# Designing a minibinder against a GNAT family N-acetyltransferase

The target is a GNAT family N-acetyltransferase from Acidimicrobiia.

Target sequence: MHDVADDDGPTPEVYEAARTAGRLWVATHEEKPVGYVLALLLEDQPHLEQLSVDPGHGRRGLGAALVDVVVGWASTVGGSDLTLSTFRDVAWNREYYERLGFEVVDDVSRSPVLLAVRAHEVAAGLDVDSRVIMRRSL

Starting binder: MYKIRQFRFKPKDEKFIKAQREAEKLYASGDFEALKKLVREFKKEGLFDVTEEEIKNIKEYFIFVNGDYDR

Modelled complex:
Amino acid sequence: MHDVADDDGPTPEVYEAARTAGRLWVATHEEKPVGYVLALLLEDQPHLEQLSVDPGHGRRGLGAALVDVVVGWASTVGGSDLTLSTFRDVAWNREYYERLGFEVVDDVSRSPVLLAVRAHEVAAGLDVDSRVIMRRSL
Amino acid sequence: MYKIRQFRFKPKDEKFIKAQREAEKLYASGDFEALKKLVREFKKEGLFDVTEEEIKNIKEYFIFVNGDYDR
């Protein structure tokens, strides 16, 4: 595979698998894409992998709407929680997800999903001390 | 009014996702002047729907999650 990506994001195979499984959604405004969300299953539990909003459409509830779509999907797969991983040092990011019902989770030892998220971060070469895992109830 | 749909094989969806990923890499690296330049280029191409005020304050308008970048 020649396109081990130039960026640090998921590979084309991860996007294609998510697309085929119905875990990749696009938000449009007047038919123009302005946001998207990508979800994964980690140890059969739902995980919000990517959420991105066109900065011209930020602060208008679109991020919350995209999270709601993932929550709806996650409820159908039988999980109890939805997880995400984000930078500790992106100043507003943690507060944003806290307003959407996510809480920081520091103790990963009790959850296969949190262990899988941590293992994914480690395998990708990320400094886990620079990141937080967050979780919300479904 | 926003509509949310599943991703399809549409060039617009792919171009938007690629543009978001490129901008997010610059945001994560802290190179905010390069980020503003890139966002202006993407606005000109019709990929972002931003005002100049939002570009000037781009740090406050970017909402994203990335589970696996920042190496």
């Amino acid at each position: 595979m020649h396109d081990v990506a130039d960026d640090d994001g998921p590979t084309p195979e991860v996007y294609e698998a998510a697309r085929t499984a119905g875990r990749l959604w696009v938000a449009t405004h007047e038919e123009k894409p302005v946001g998207y969300v990508l979800a994964l299953l980690l140890e059969d539990q739902p995980h919000l992998e990517q959420l991105s909003v066109d900065p011209g459409h930020g602060r208008r509830g679109l991020g919350a709407a995209l999270v709601d779509v993932v929550v709806g999907w996650a409820s159908t797969v039988g999980g109890s929680d939805l997880t995400l991983s984000t930078f500790r040092d992106v100043a507003w990011n943690r507060e944003y997800y806290e307003r959407l019902g996510f809480e920081v989770v520091d103790d990963v030892s009790r959850s296969p999903v949190l262990l899988a998220v941590r293992a994914h971060e480690v395998a990708a070469g990320l400094d886990v001390d620079s990141r937080v895992i967050m979780r919300r109830s479904l | 009014m926003y509509k949310i749909r599943q991703f399809r094989f549409k060039p617009k969806d792919e171009k938007f996702i690629k543009a978001q990923r490129e901008a997010e890499k610059l945001y994560a690296s802290g190179d905010f002047e390069a980020l503003k330049k890139l966002v202006r280029e993407f606005k000109k191409e019709g990929l972002f729907d931003v005002t100049e005020e939002e570009i000037k304050n781009i740090k406050e308008y970017f909402i994203f999650v990335n589970g696996d970048y920042d190496r």

All structures here are computer models, and every effect on binding is predicted from them, not measured.

1. What do the binder replacements F7A and Y69F do? By the model, they make binding more likely, and this variant becomes the working design. In its loop, A7 gives up the ring's contacts with target R19 and V26 but keeps the packing and backbone hydrogen bond with L24. Near the binder's C-terminus, F69 leaves target D8 and F87 and only grazes N93. Elsewhere, binder I17 gains target L24 and binder Q20 gains target Y36, though other contacts disappear. Neither replacement can be credited alone.

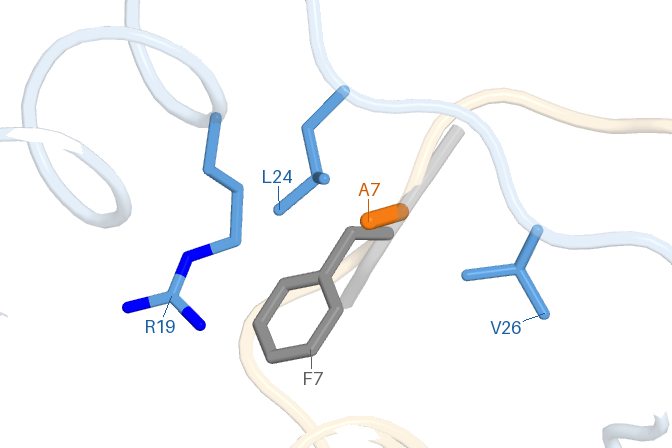
F7A beside target R19, L24 and V26, with the old side chain gray, the new one orange and target residues blue. These views use one predicted model apiece and draw its polar contacts as dashes; the discussion ignores those that don't recur across predictions.

2. How do F9L and E14Q fare? Predicted binding is about as likely as before, so the working design stays. Loop residue L9 rests against target R19, which F9 only brushed, while Q14 in the first helix loses the salt bridge to that arginine. The gain and loss may cancel.

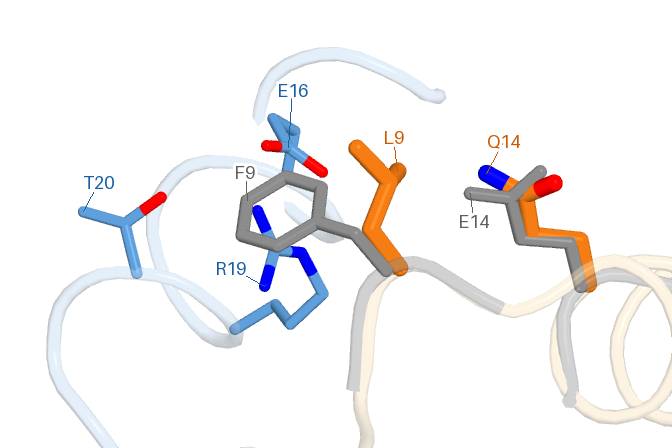
F9L and E14Q with target E16, R19 and T20.

3. What happens with F9P and I63P? The model finds this variant far less likely to bind and cannot place it reliably. Binder F9 had only light contact with target R19, as did binder I63 with target V53 and G58. The cause may lie in the backbone, since proline restricts its shape and could disrupt the third helix at position 63.

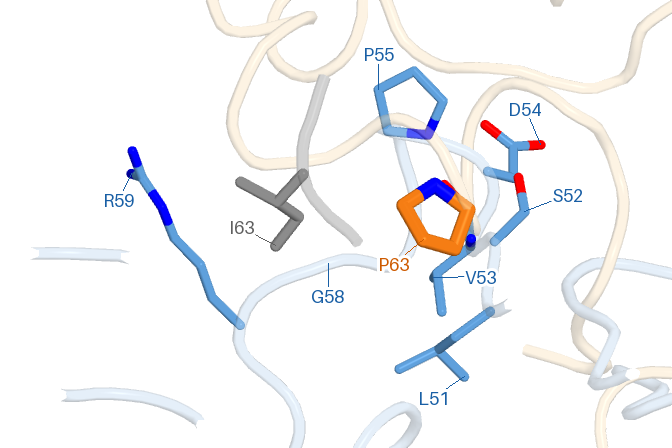
I63P laid onto the earlier design's pose, near target V53, G58 and R59.

4. What about Q20M with F64E? Binding becomes more likely in the model, and both replacements are carried forward. In the first helix, M20 keeps target Y36 and trades a hydrogen bond to S52 for packing against S52 and V53. In the third helix, F64 only skimmed target L51 and S52, whereas the negative E64 forms a salt bridge with target R59. Either the nonpolar packing or the charge pairing could account for the gain.

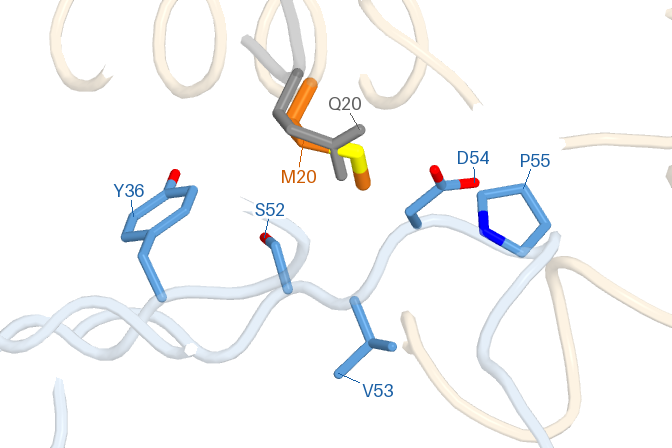
Q20M with target Y36, S52 and V53.

5. Do F48K and R71F change the prediction? Yes, binding becomes far less likely. Loop residue K48 still lies against target D54, but the opposite charges form no salt bridge. At the binder's end, F71 loses the arginine's contact with target G9 and finds no lasting partner. Binder M20 also slips off target S52 and V53, suggesting a wider disturbance.

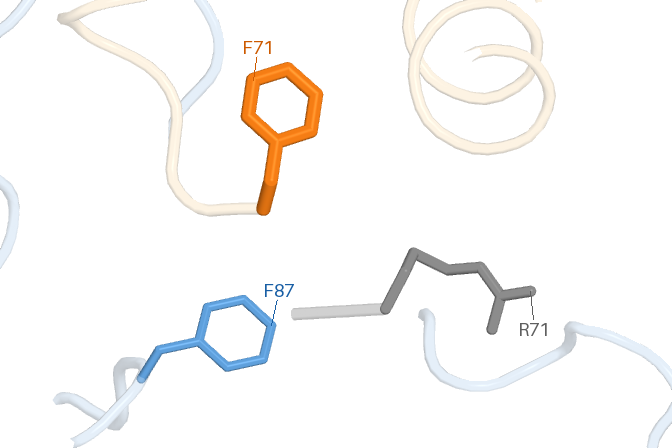
R71F near target F87, with the old binder laid onto the new pose.

6. What follows from F16V and D70L? The modelled chance of binding falls sharply. From the first helix, F16 spanned target P33, V34, G35, Y36 and D54, while the smaller valine hardly reaches P33. In the tail, L70 gains packing with target Q50 and L51 and a backbone hydrogen bond to R131. These gains probably cannot make up for losing the broad aromatic ring.

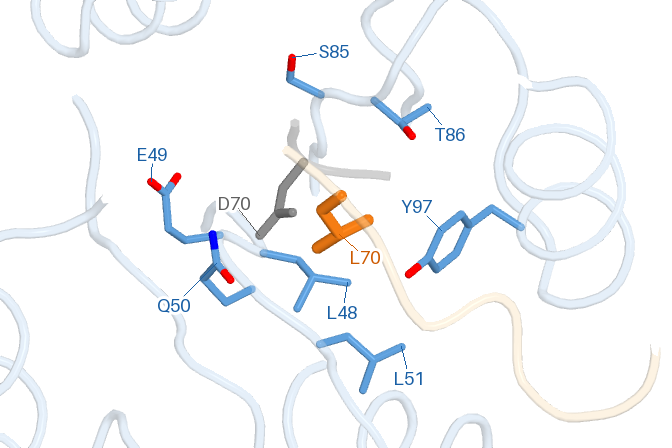
D70L near target Q50 and L51, with the old binder laid onto the new pose.

7. How does the third helix take E54K and I58M? This variant is less likely to bind, by the model. Binder K54 gains a hydrogen bond to the backbone of target P55, but M58 loses the isoleucine's packing on that proline. Binder F16 and M20 also lose target Y36 and V53, respectively. The lost packing may outweigh the new bond.

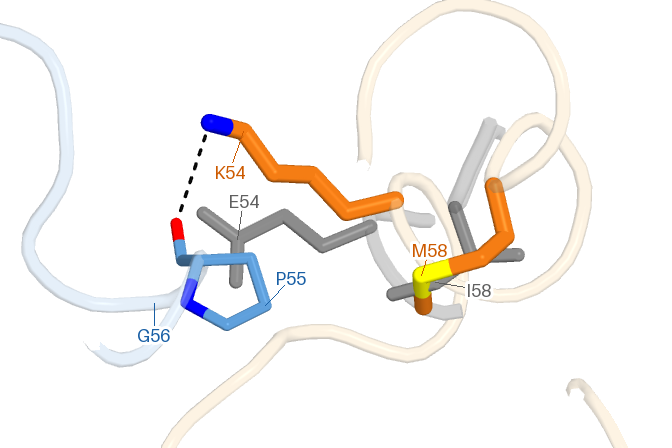
E54K and I58M with target P55 and G56.

8. What comes of I17L, E54W and G67D? Predicted binding is much less likely, and no dependable arrangement of the complex emerges. Binder I17 had fitted against target Y15, L24 and Y36, while binder E54 and G67 made only slight contacts. Leucine's different branching may suit that hydrophobic patch poorly, though tryptophan's bulk or the loss of a flexible glycine could also be responsible.

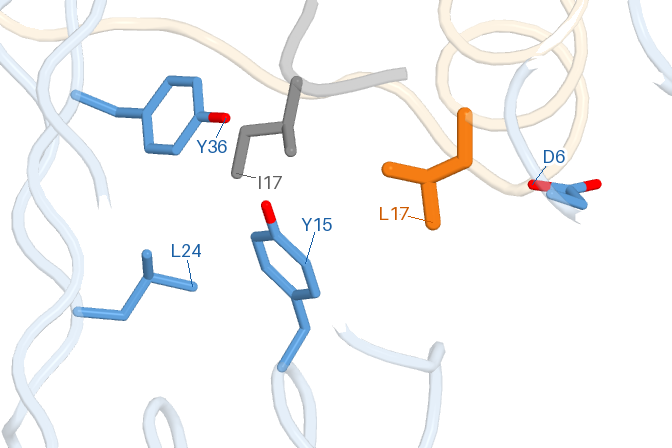
I17L laid onto the earlier design's pose, near target Y15, L24 and Y36.

9. What is the effect of R21D, F48N and D70P? The model rates binding far less likely and leaves the binder's position uncertain. From the first helix, R21 had hydrogen-bonded to the target backbone at A5, D8 and P10 and leaned on Y15. A short, negative aspartate is unlikely to do that job. The loop replacements may contribute too, by removing a ring from beside target D54 and stiffening the tail.

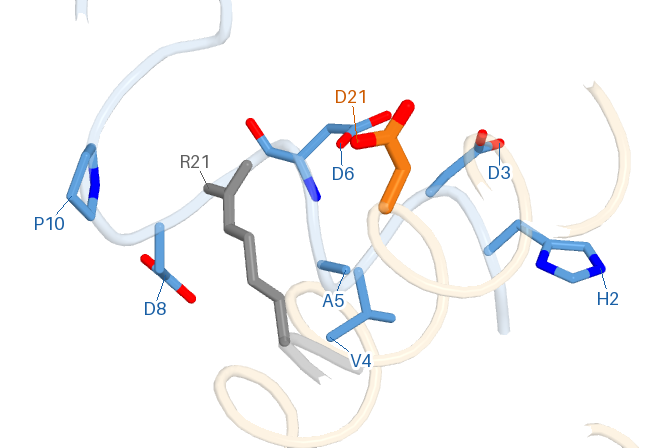
R21D laid onto the earlier design's pose, near target A5, D8 and P10.

10. Where do E22K, E54Q and F69Y lead? The computed likelihood of binding is essentially unchanged, and none is kept. Binder position 22 has no stable contact either way, and Q54 skims target P55 and G56 as E54 did. Y69 reaches target E95, Y96 and R99, where F69 had no steady partner, yet the added contacts bring no net benefit.

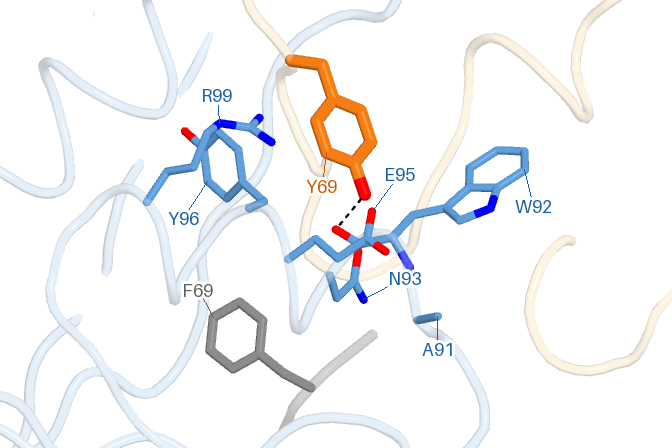
F69Y near target E95, Y96 and R99, with the old binder laid onto the new pose.

11. How do A7I and K18F compare with the working design? They leave the binder far less likely to bind, by the model. I7 keeps the backbone bond to target L24 and adds packing with R19, W25 and V26, while binder position 18 has no steady contact before or after. Binder D49 loses its salt bridge to target K32. The local contacts do not explain the drop, although this trial and the first both fit a preference for a small residue at position 7.

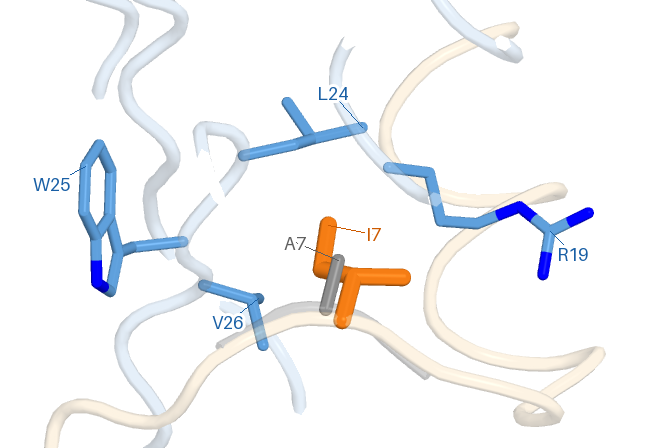
A7I with target R19, L24, W25 and V26.

12. What do F48L, I63K and D68V bring? The model favors binding more than before, and all three enter the working design. L48 retains contact with target D54, and K63 with target W92, plausibly through lysine's hydrocarbon stem. In the tail, D68 only grazed target R131, whereas V68 also brushes Q50, F87, N93 and Y97. An uncharged side chain may suit this partly aromatic surface, but its effect is not isolated. Binder M20 loses target Y36 along the way.

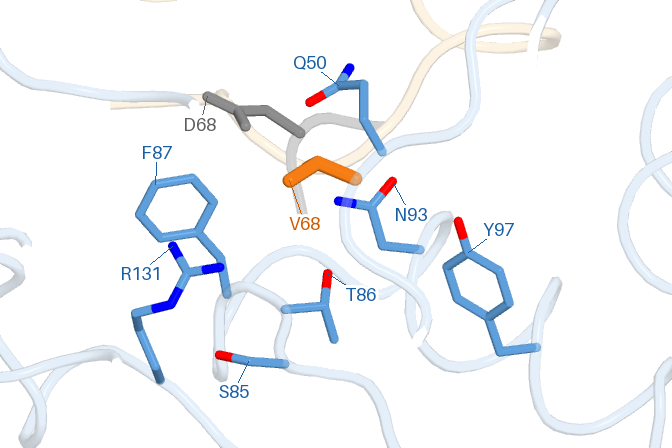
D68V with target Q50, F87, N93, Y97 and R131.

13. What happens with D13T, D49E and D70E? Binding is predicted to be far less likely, with no trustworthy placement of the binder. Binder D13 had rested on target V26, and binder D70 on target F87. Loop residue D49 had made a salt bridge to target K32 and hydrogen bonds to target D54 and H57. Glutamate keeps the charge, but its extra length might upset that network. The other replacements may share the blame.

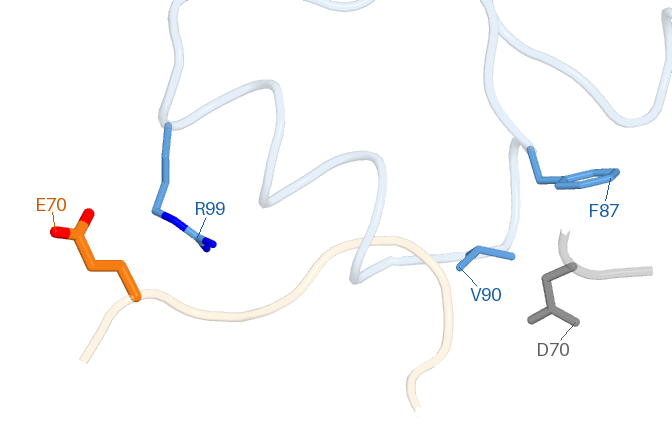
D70E laid onto the earlier design's pose, near target F87, V90 and R99.

14. And K3Y with L48S? This pair makes binding much less likely in the model. On the binder's strand, Y3 keeps the backbone pairing with target T28 and adds packing there. S48 swaps packing on target D54 for a hydrogen bond, and binder I58 loses target P55. Lysine, asparagine and serine at position 48 all appear in poorer variants, suggesting a need for hydrophobic bulk, though none is tested alone.

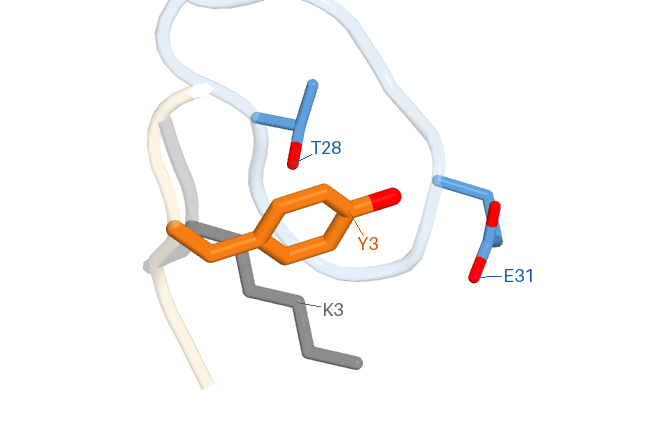
K3Y with target T28 and E31.

15. What if M20Q and F69Y restore two starting residues? The variant is far less likely to bind, by the model, and its orientation is unresolved. Binder M20 had lain against target S52 and D54, while binder F69 hardly met target F87. Since tyrosine is tolerated in trial 10 and methionine accompanies the gain in trial 4, losing M20 seems the likelier cause.

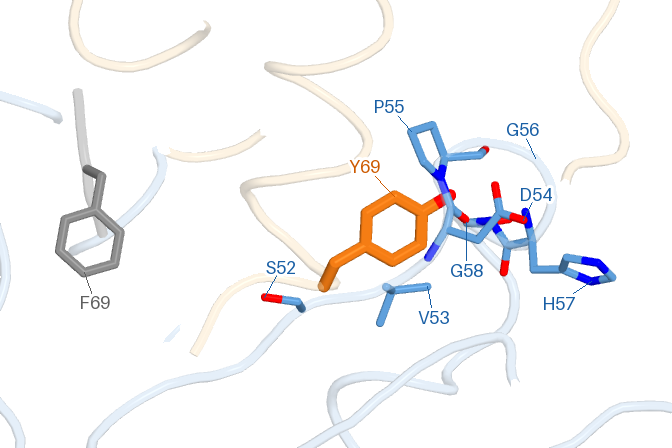
F69Y laid onto the earlier design's pose, with target residues S52 through G58.

16. How do R5K and K63R fare? Although both preserve charge, the predicted chance of binding drops steeply. On the strand, K5 keeps the backbone bond to target V26 but loses the packing against it, while R63 still meets target W92. Binder I17 loses target L24, and binder G46 and D49 lose contacts with target K32. A small shift across the interface may be responsible.

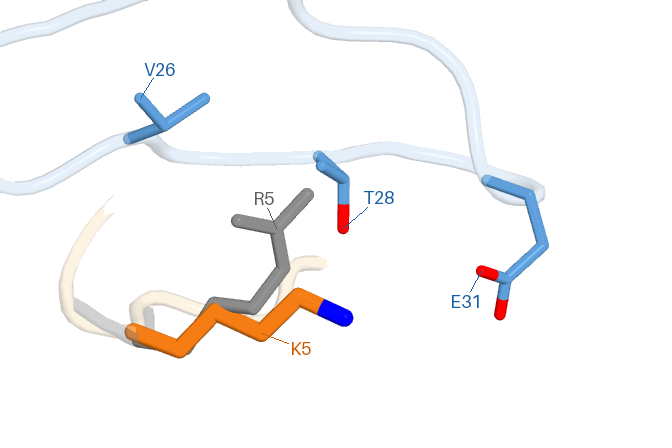
R5K with target V26, T28 and E31.

The best design is the one from trial 12, carrying F7A, Q20M, F48L, I63K, F64E, D68V and Y69F. By the model, it is far more likely to bind than the starting binder, and its interface is predicted with confidence.

Final binder: MYKIRQARFKPKDEKFIKAMREAEKLYASGDFEALKKLVREFKKEGLLDVTEEEIKNIKEYFKEVNGVFDR

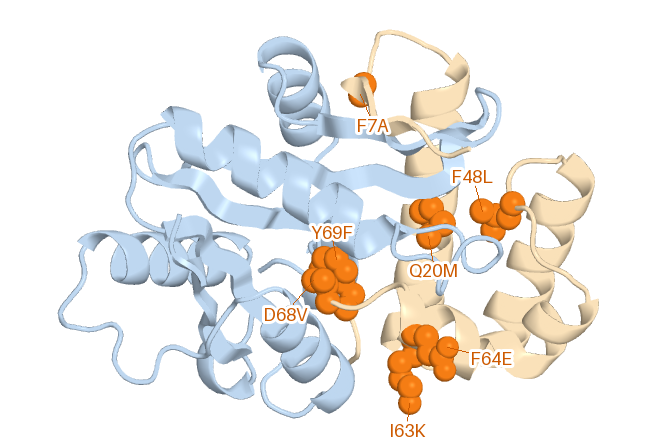
The final complex, with the target pale blue, the binder pale orange and side chains that differ from the start as orange spheres.

The predictions favor a binder whose positions 3, 5 and 7 pair backbones with target T28, V26 and L24, with binder Y2 and I4 covering the adjoining surface, arginine at 5 and a small residue at 7. In the first helix, they favor aromatic F16 against target P33 to Y36, branched I17 against target Y15, L24 and Y36, methionine at 20 beside target S52, and R21 reaching the target backbone. Further along, they favor a hydrophobic residue at 48, aspartate at 49 for target K32 and H57, isoleucine at 58 on target P55, and glutamate at 64 opposite target R59.

The predictions argue against prolines at binder positions 9 and 63, a smaller residue at 16 and polar residues at 48. Swaps that preserve charge are not necessarily safe, and extra contacts need not help. Because every trial combines replacements, each preference at a single position remains an inference.